Researcher: How does a nanobody grip a mostly β-stranded surface where small hydrophobic side chains lie among charged ones? The target is a deazaflavin-dependent oxidoreductase of the nitroreductase family, from Actinomycetota.

Target sequence: MTGPDNSQVIAEFRANSGRLGGPLAGTPVLLLHHVGARTGTRRVTPLVYSCHAGDRVVVVASNGGEPSDPAWLHNLRTHPDAAVEIGTDVVAVHAAEAGGGERDELWQEVVARYPDVGRFGSRTDRPIPLVVLRRIPAPAEAGSRVVVGGCL

Starting nanobody: QVQLVESGGGLVQPGGSLRLSCAASGFTFSTYDMGWFRQDPGKEREFVAALLPELGRTAYADSVKGRFTISRDNAKNTLYLQMNNPKPEDTAVYYCARPRGNGIILYPRYVDYWGQGTQVTVSS

Structure prediction before any mutation:
């Protein structure tokens, strides 16, 4: 998915209200804005996401099946207050890795929606981290809540 | 020297309008993300709106979306906040802000430069 030049994917995303064509047509993608853990430099990374109960957006740190964690995960561990572009909106989010039973439930939901993620998990000894993004500040109660990306 | 000077605050009635200005100097105005924050006494500064030139986008706190509009005039090095249909809850000191070049303007901890602030009071 991110094998091609990320700059090209980012430009397409922004030109088409957050939609991508070709193999990613219809796939929910966000642009994660994250801060380099050592450099302090803002970086932008396109990620496939999924919506889950409790206003949770999940992104998967599969790193294309590579054995090490992707750089954006290390950055979020250090600087968990981040932002996402979804569609044409820019939204402040807090990032937290899912653990324990929550991680197990989310993993089953993610693999059901994205079976290739399950294949990556079976190819590596490391558990693939799941990162939960939640809007900051938390959305208001139902009725007047603005929903972004179908789940934020 | 980076300087940010807010003006245009004052008393406004609910349902009225007010436009805040921020005169900026000492940096390349057109290229930096900039934003507005506000603060009640004894509380932390709260994000209100941001203008993101690289993205060609704006961002707003949920509490002001649809009522406030951030804009700029690059020829005048001036950032604006148009406050339409203000509510008593919008009463605060409003600050113009510029982040460090690699900061996320949505968070006050990434802001390097603040103006001195301008008071907005929405009568009840």
């Amino acid at each position: 998915m991110t094998g091609p030049d990320n700059s090209q994917v980012i430009a397409e995303f922004r030109a088409n209200s957050g939609r991508l064509g070709g193999p990613l047509a219809g796939t929910p993608v966000l642009l994660l804005h994250h801060v380099g853990a050592r450099t302090g430099t803002r970086r932008v990374t396109p990620l496939v996401y999924s919506c889950h109960a409790g206003d949770r957006v999940v992104v998967v740190a599969s790193n294309g099946g590579e054995p090490s964690d992707p750089a954006w995960l290390h950055n979020l561990r250090t600087h968990p207050d981040a932002a996402v572009e979804i569609g044409t909106d820019v939204v402040a989010v807090h990032a937290a890795e899912a653990g324990g039973g929550e991680r197990d439930e989310l993993w089953q939901e993610v693999v059901a929606r994205y079976p290739d993620v399950g294949r990556f998990g079976s190819r590596t000894d490391r558990p693939i981290p799941l990162v939960v993004l939640r809007r900051i500040p938390a959305p208001a109660e139902a009725g007047s809540r603005v929903v972004v990306g179908g789940c934020l | 020297q980076v300087q940010l000077v807010e003006s245009g605050g004052g008393l406004v009635q609910p349902g009225g309008s007010l436009r805040l200005s921020c005169a900026a100097s000492g940096f390349t105005f057109s290229t930096y993300d900039m934003g507005w924050f506000r603060q009640d006494p004894g509380k932390e500064r709260e994000f209100v709106a941001a203008l993101l030139p690289e993205l060609g986008r704006t961002a707003y706190a949920d509490s002001v979306k649809g009522r406030f509009t951030i804009s700029r005039d690059n020829a005048k090095n001036t950032l604006y906040l148009q406050m339409n249909n203000p509510k008593p809850e919008d009463t605060a000191v409003y600050y113009c802000a510029r982040p460090r070049g690699n900061g996320i303007i949505l968070y006050p901890r990434y802001v390097d430069y603040w103006g001195q602030g301008t008071q907005v009071t929405v009568s009840s």

Modeller: All structures and binding outcomes here are computed, not measured. Numbering runs sequentially along each chain, without an antibody scheme, and every mutation is made in the binder, on the current lead.

Researcher: The starting design has no reliable pose, so Y107 in CDR3 has no assignable contacts. Is Y107N tolerated without loss of affinity?

Modeller: No, predicted affinity falls, and the starting design remains the current lead. The variant has no reliable pose either, so contacts cannot explain the loss.

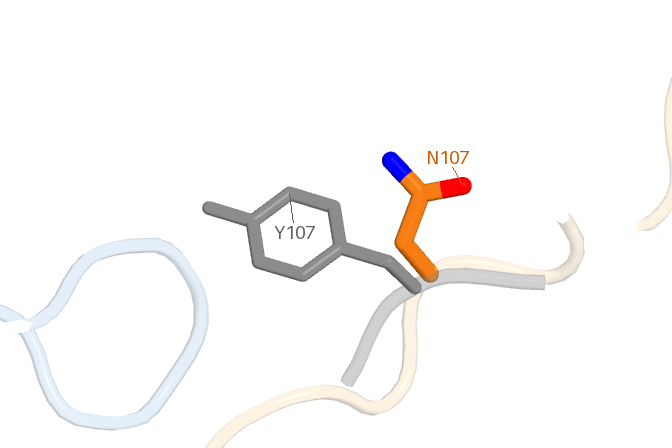
Y107N, with the old binder overlaid on the new pose, shows the old side chain in gray and the new in orange, with no target residue (blue in close-ups) near enough to draw. Here and below, any dashes link polar atoms that lie close in one sampled model; only those that persist from model to model count as bonds in the text.

Researcher: L55 in CDR2 likewise has no defined partner. Suppose L55I is introduced. What happens to binding?

Modeller: It is predicted to improve greatly, making this the current lead. A well-defined pose appears, with I55 against target E85. Branching nearer the backbone may help the side chain fit that strand.

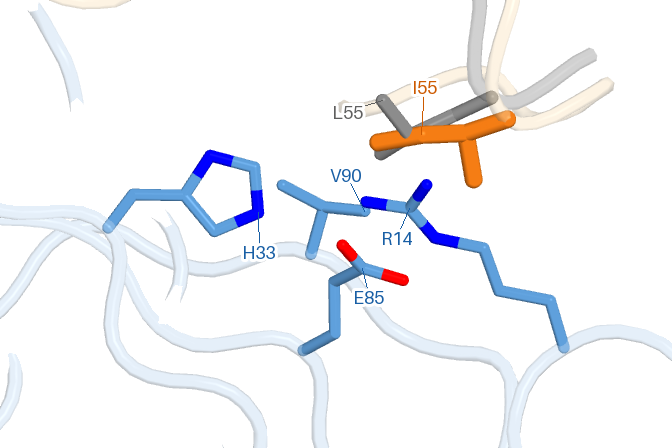
L55I beside target R14, H33, E85 and V90.

Researcher: In CDR3, R100 has no persistent contact, while R109 forms a salt bridge with target D81 and hydrogen-bonds to its backbone. Should R100V/R109K be considered a gain-of-binding variant?

Modeller: No, predicted binding is about the same, and neither mutation is kept. V100 finds no steady partner, while K109 rests against D81 and keeps the salt bridge without the backbone bond. The positive charge may be what matters most there.

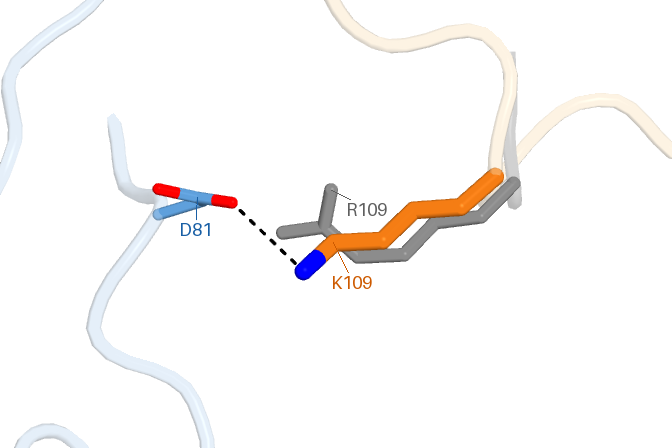
R109K beside target D81.

Researcher: E54 in CDR2 grazes target R42, and I104 in CDR3 lies against target H33, V35 and R42. Is E54D/I104A tolerated?

Modeller: No, predicted affinity drops sharply, so the pair is discarded. The pose becomes uncertain. Alanine probably leaves the patch under I104 uncovered, though the shorter acid at 54 may share the blame.

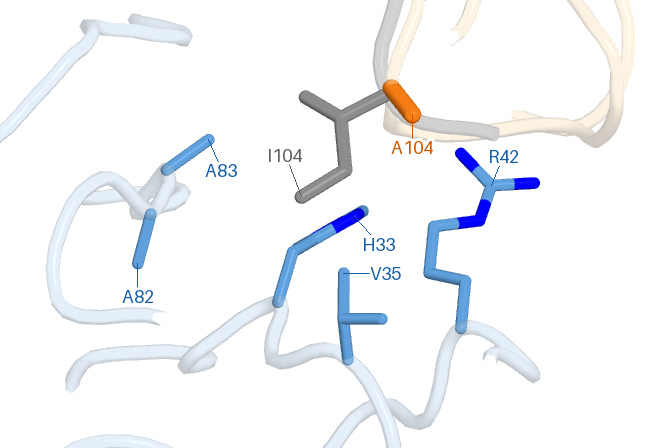
I104A overlaid on the earlier pose, with target H33, V35, R42, A82 and A83.

Researcher: N102 in CDR3 sits against target T41. What would N102W do to binding?

Modeller: It is expected to weaken it severely, and the current lead stands. No dependable pose remains, perhaps because the bulky indole cannot fit so close to the target strand.

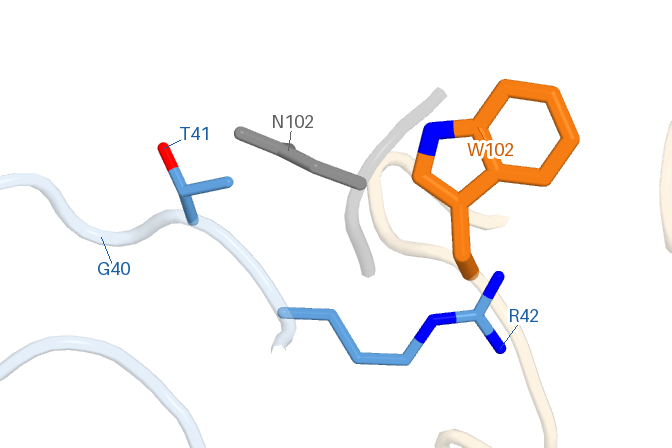
N102W overlaid on the earlier pose, with target G40, T41 and R42.

Researcher: L106 in CDR3 contacts target V91 and A92. Does L106F count as a gain of binding?

Modeller: Yes, it gains predicted binding and becomes the current lead. F106 keeps both contacts and adds target A83 and V90, so the ring plausibly covers these small hydrophobic residues more fully. Binder E54 also gains a salt bridge with target R14, and I55 reaches V90, while binder A59 loses its packing on V90 and K65 its salt bridge with target D89.

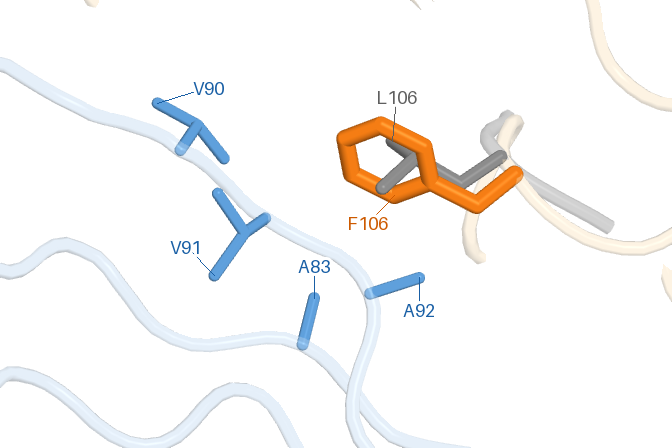
L106F beside target A83, V90, V91 and A92.

Researcher: D33 in CDR1 forms a salt bridge with target R42. Can D33E be made without losing affinity?

Modeller: No, modelled affinity declines, so D33 stays. E33 keeps the bridge, but binder Y110 loses its hydrogen bond to the backbone of target D81. The extra methylene may nudge the binder out of position.

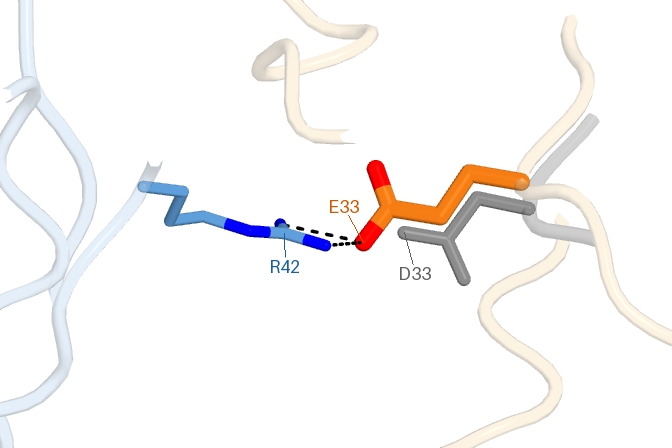
D33E beside target R42.

Researcher: R57 in CDR2 rests on target T88 and V90. Y107 contacts target D81, A82, A92 and I136, and hydrogen-bonds to the backbone of A82 and V93. Suppose R57K/Y107F is introduced. What follows?

Modeller: Predicted binding improves, and both mutations enter the current lead. K57 only brushes T88 and V90, F107 keeps the ring's packing without the hydrogen bonds, and binder R109 now also packs against D81. The hydroxyl appears dispensable, but neither mutation can be credited alone.

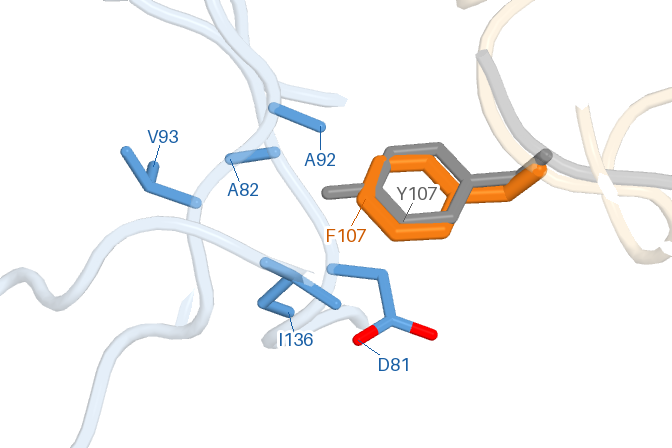
Y107F beside target D81, A82, A92, V93 and I136.

Researcher: I105 in CDR3 makes no lasting contact with the target. Is I105P a gain-of-binding variant?

Modeller: No, it loses much of its predicted binding and is dropped. There is no longer a clear pose. Proline restricts the backbone and removes an amide hydrogen, which could distort the loop between the contacting residues I104 and F106.

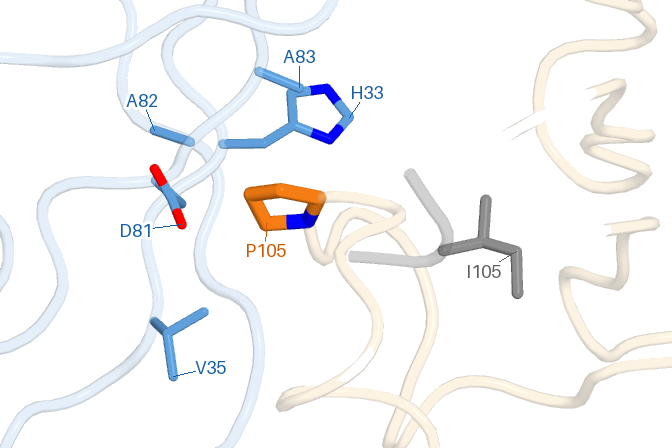
I105P overlaid on the earlier pose, with target H33, V35, D81, A82 and A83.

Researcher: L52 in CDR2 touches target V90, and F106 covers target A83, V90 and A92. Is L52N/F106L tolerated?

Modeller: No, computed affinity falls steeply, and the current lead is unchanged. The binder has no settled placement. Leucine at 106 supports a pose in earlier designs, so putting polar asparagine against V90 probably adds to the cost of losing the ring.

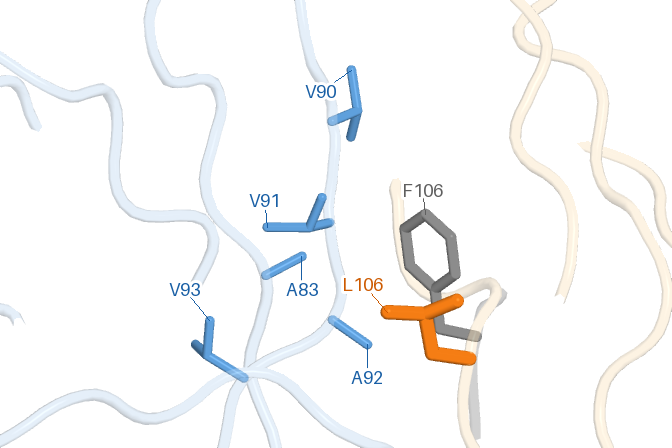
F106L overlaid on the earlier pose, with target A83, V90, V91, A92 and V93.

Researcher: N102 now lies against target R42. What happens to binding with N102G?

Modeller: Little change is predicted, so the current lead keeps N102. G102 makes a backbone-to-backbone hydrogen bond with R42, which may offset the lost side-chain contact.

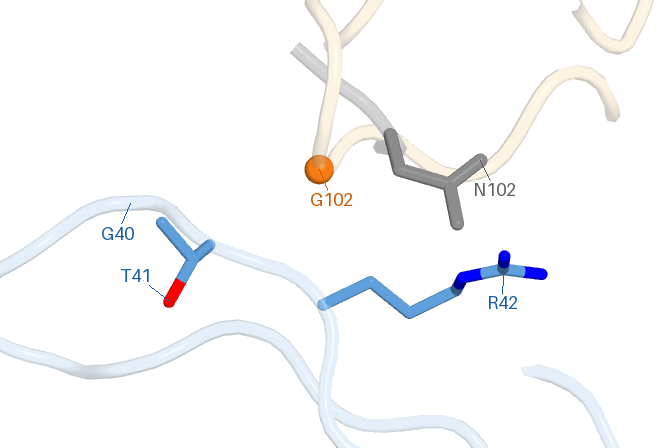
N102G beside target G40, T41 and R42.

Researcher: I55 contacts target E85 and V90, while K57 skims target T88 and V90. Should I55Y/K57T be considered a gain?

Modeller: No, a large loss of binding is predicted, and neither mutation is kept. The pose becomes unreliable. Tyrosine may be too large for a position that distinguishes even leucine from isoleucine, although threonine's effect cannot be separated out.

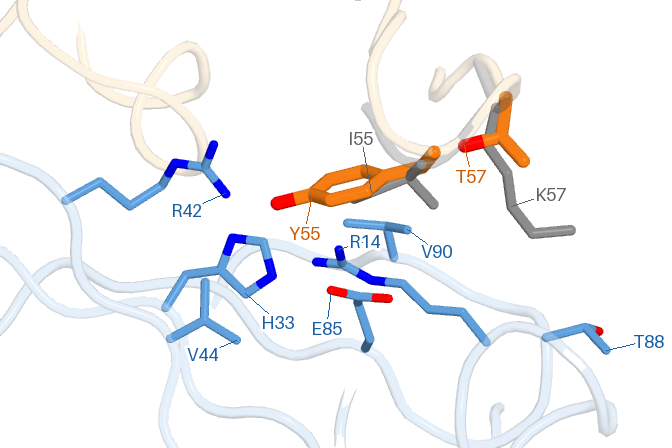
I55Y/K57T overlaid on the earlier pose, with target residues including R14, E85, T88 and V90.

Researcher: In CDR3, R100 now lightly touches target G40, and G103 grazes target R42. Does affinity hold with R100N/G103A?

Modeller: No, it is predicted to fall, so the pair is set aside. N100 has no stable contact, A103 only brushes G40 and R42, and binder R109 loses its packing against target D81. The loop may need glycine's backbone freedom, but either mutation could be responsible.

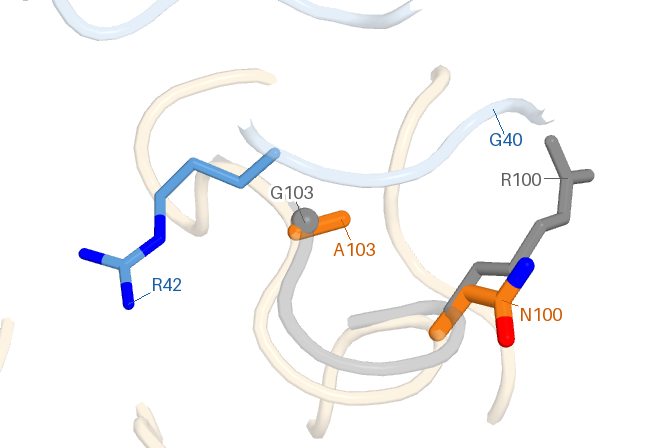
R100N/G103A beside target G40 and R42.

Researcher: Y110 in CDR3 lies on target V35 and D81 and hydrogen-bonds to the D81 backbone. Suppose Y110T is introduced. How does binding respond?

Modeller: It is expected to weaken greatly, so Y110 stays. T110 makes no sustained contact, presumably being too short. Binder G103 gains a backbone hydrogen bond to target R42, but binder E54 loses its salt bridges with target R14 and R42, suggesting that the tyrosine helps seat the whole interface.

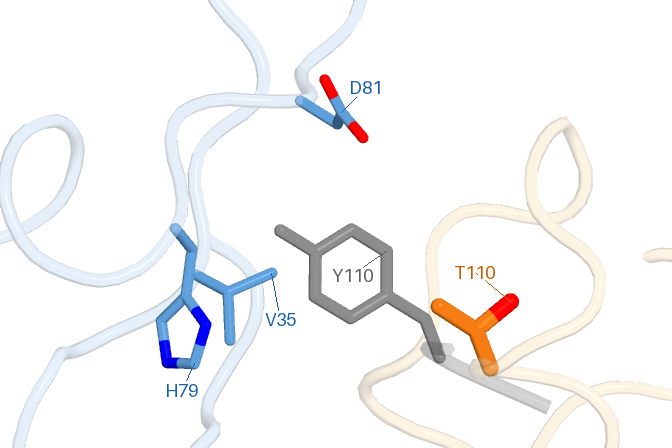
Y110T beside target V35, H79 and D81.

Researcher: F107 sits among target D81, A82, A92 and I136. Is F107H a gain-of-binding variant?

Modeller: No, predicted binding is far weaker, and F107 is retained. No convincing pose emerges. The smaller, more polar imidazole probably suits this largely nonpolar patch poorly.

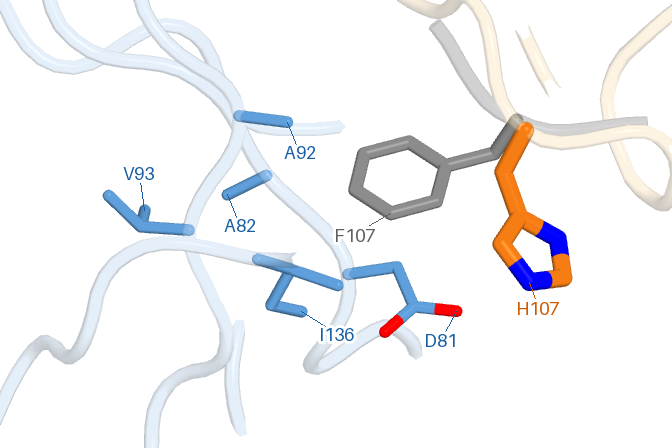
F107H overlaid on the earlier pose, with target D81, A82, A92, V93 and I136.

Researcher: L52 still rests on target V90, and N102 on target R42. Is L52F/N102G tolerated without loss of affinity?

Modeller: Yes, and predicted affinity even improves, making this the current lead. F52 stays against V90, and G102 forms its backbone bond with R42. Binder F106 regains contact with target V91, while E54 loses its salt bridge with R42. Since N102G alone is neutral, the gain probably comes from the larger hydrophobic surface of F52, alone or together with glycine.

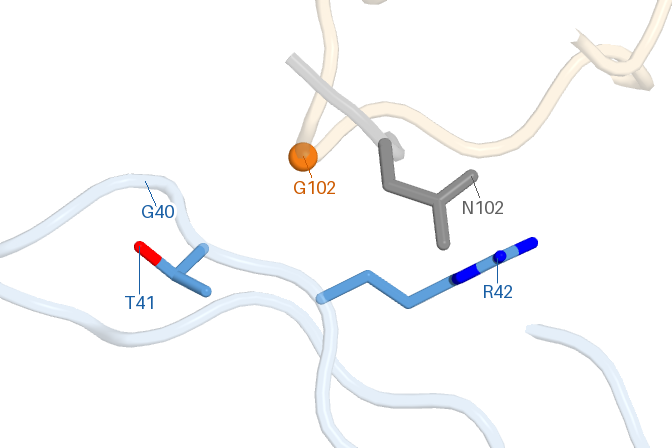
N102G beside target G40, T41 and R42.

Researcher: F107 keeps its contacts with target D81, A82, A92 and I136. What would F107L do?

Modeller: Modelled binding weakens drastically, so the current lead stands. The variant has no trustworthy pose. Hydrophobicity alone seems insufficient, and the patch may need the breadth of a flat ring.

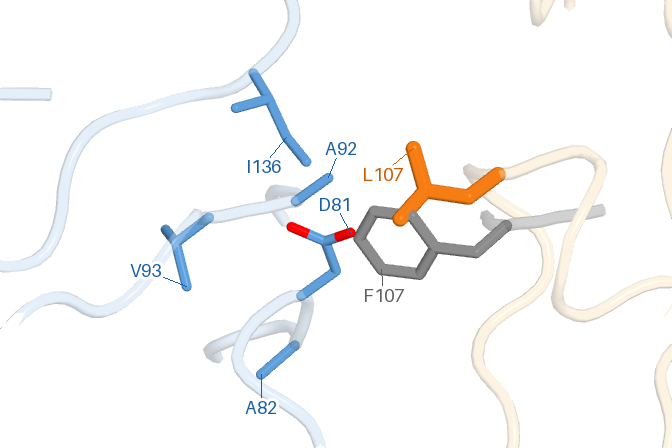
F107L with target D81, A82, A92, V93 and I136.

Researcher: A59 in CDR2 just reaches target V90, and F107 lies on that same patch around target A82 and I136. Should A59R/F107Y be considered a gain-of-binding variant?

Modeller: No, the predicted loss is large, and the pair is rejected. Its placement is uncertain. Tyrosine at 107 is compatible with a clear pose in earlier designs, so suspicion falls on the long, charged arginine near V90, though no design isolates it.

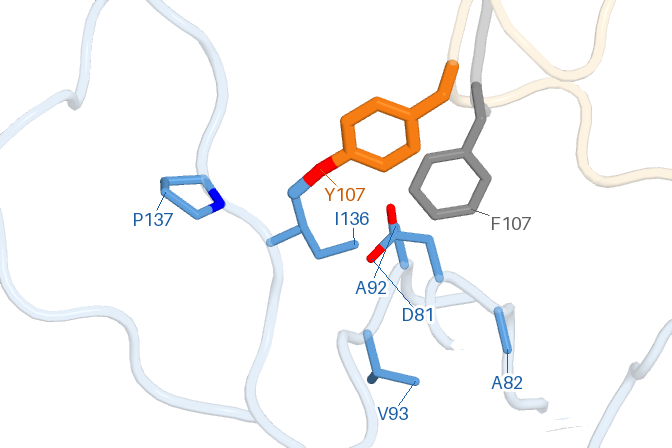
F107Y with target D81, A82, A92, V93, I136 and P137.

Researcher: Which design is best overall?

Modeller: The one carrying L52F/L55I/R57K/N102G/L106F/Y107F. It has a confidently modelled interface and is predicted to bind far better than the start.

Its sequence: QVQLVESGGGLVQPGGSLRLSCAASGFTFSTYDMGWFRQDPGKEREFVAALFPEIGKTAYADSVKGRFTISRDNAKNTLYLQMNNPKPEDTAVYYCARPRGGGIIFFPRYVDYWGQGTQVTVSS

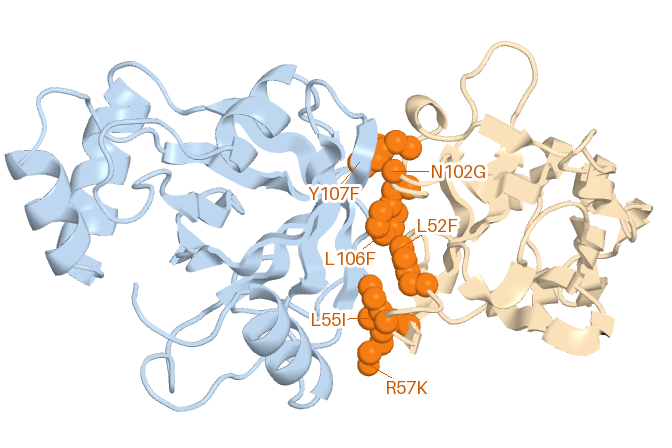
The whole final complex, with the target in pale blue, the binder in pale orange and the side chains that differ from the start as orange spheres.

Researcher: What does this target want from a binder?

Modeller: The predictions favor closely fitted hydrophobic side chains across its strands. In CDR3, that means I104 on target H33, V35, R42 and A82; F106 on target A83 and V90 to A92; F107 by target A82, A92 and I136; and Y110 on target V35 and D81. In CDR2, they favor F52 on target V90 and β-branched I55 against target E85.

Around that core they favor complementary charges, pairing binder D33, E54, R109 and framework D62 with target R42, R14, D81 and R135, respectively. Binder K65 also lies near R135, a possible repulsion that no design tests. Glycine or asparagine suits binder position 102.

They argue against tryptophan at 102, proline at 105, a longer acid at 33, a short side chain at 110, and smaller or more polar replacements for the ring at 107. Less certainly, because the evidence comes from paired mutations, they disfavor trimming I104, making 52 polar, or adding bulk at 55, 59 or 103.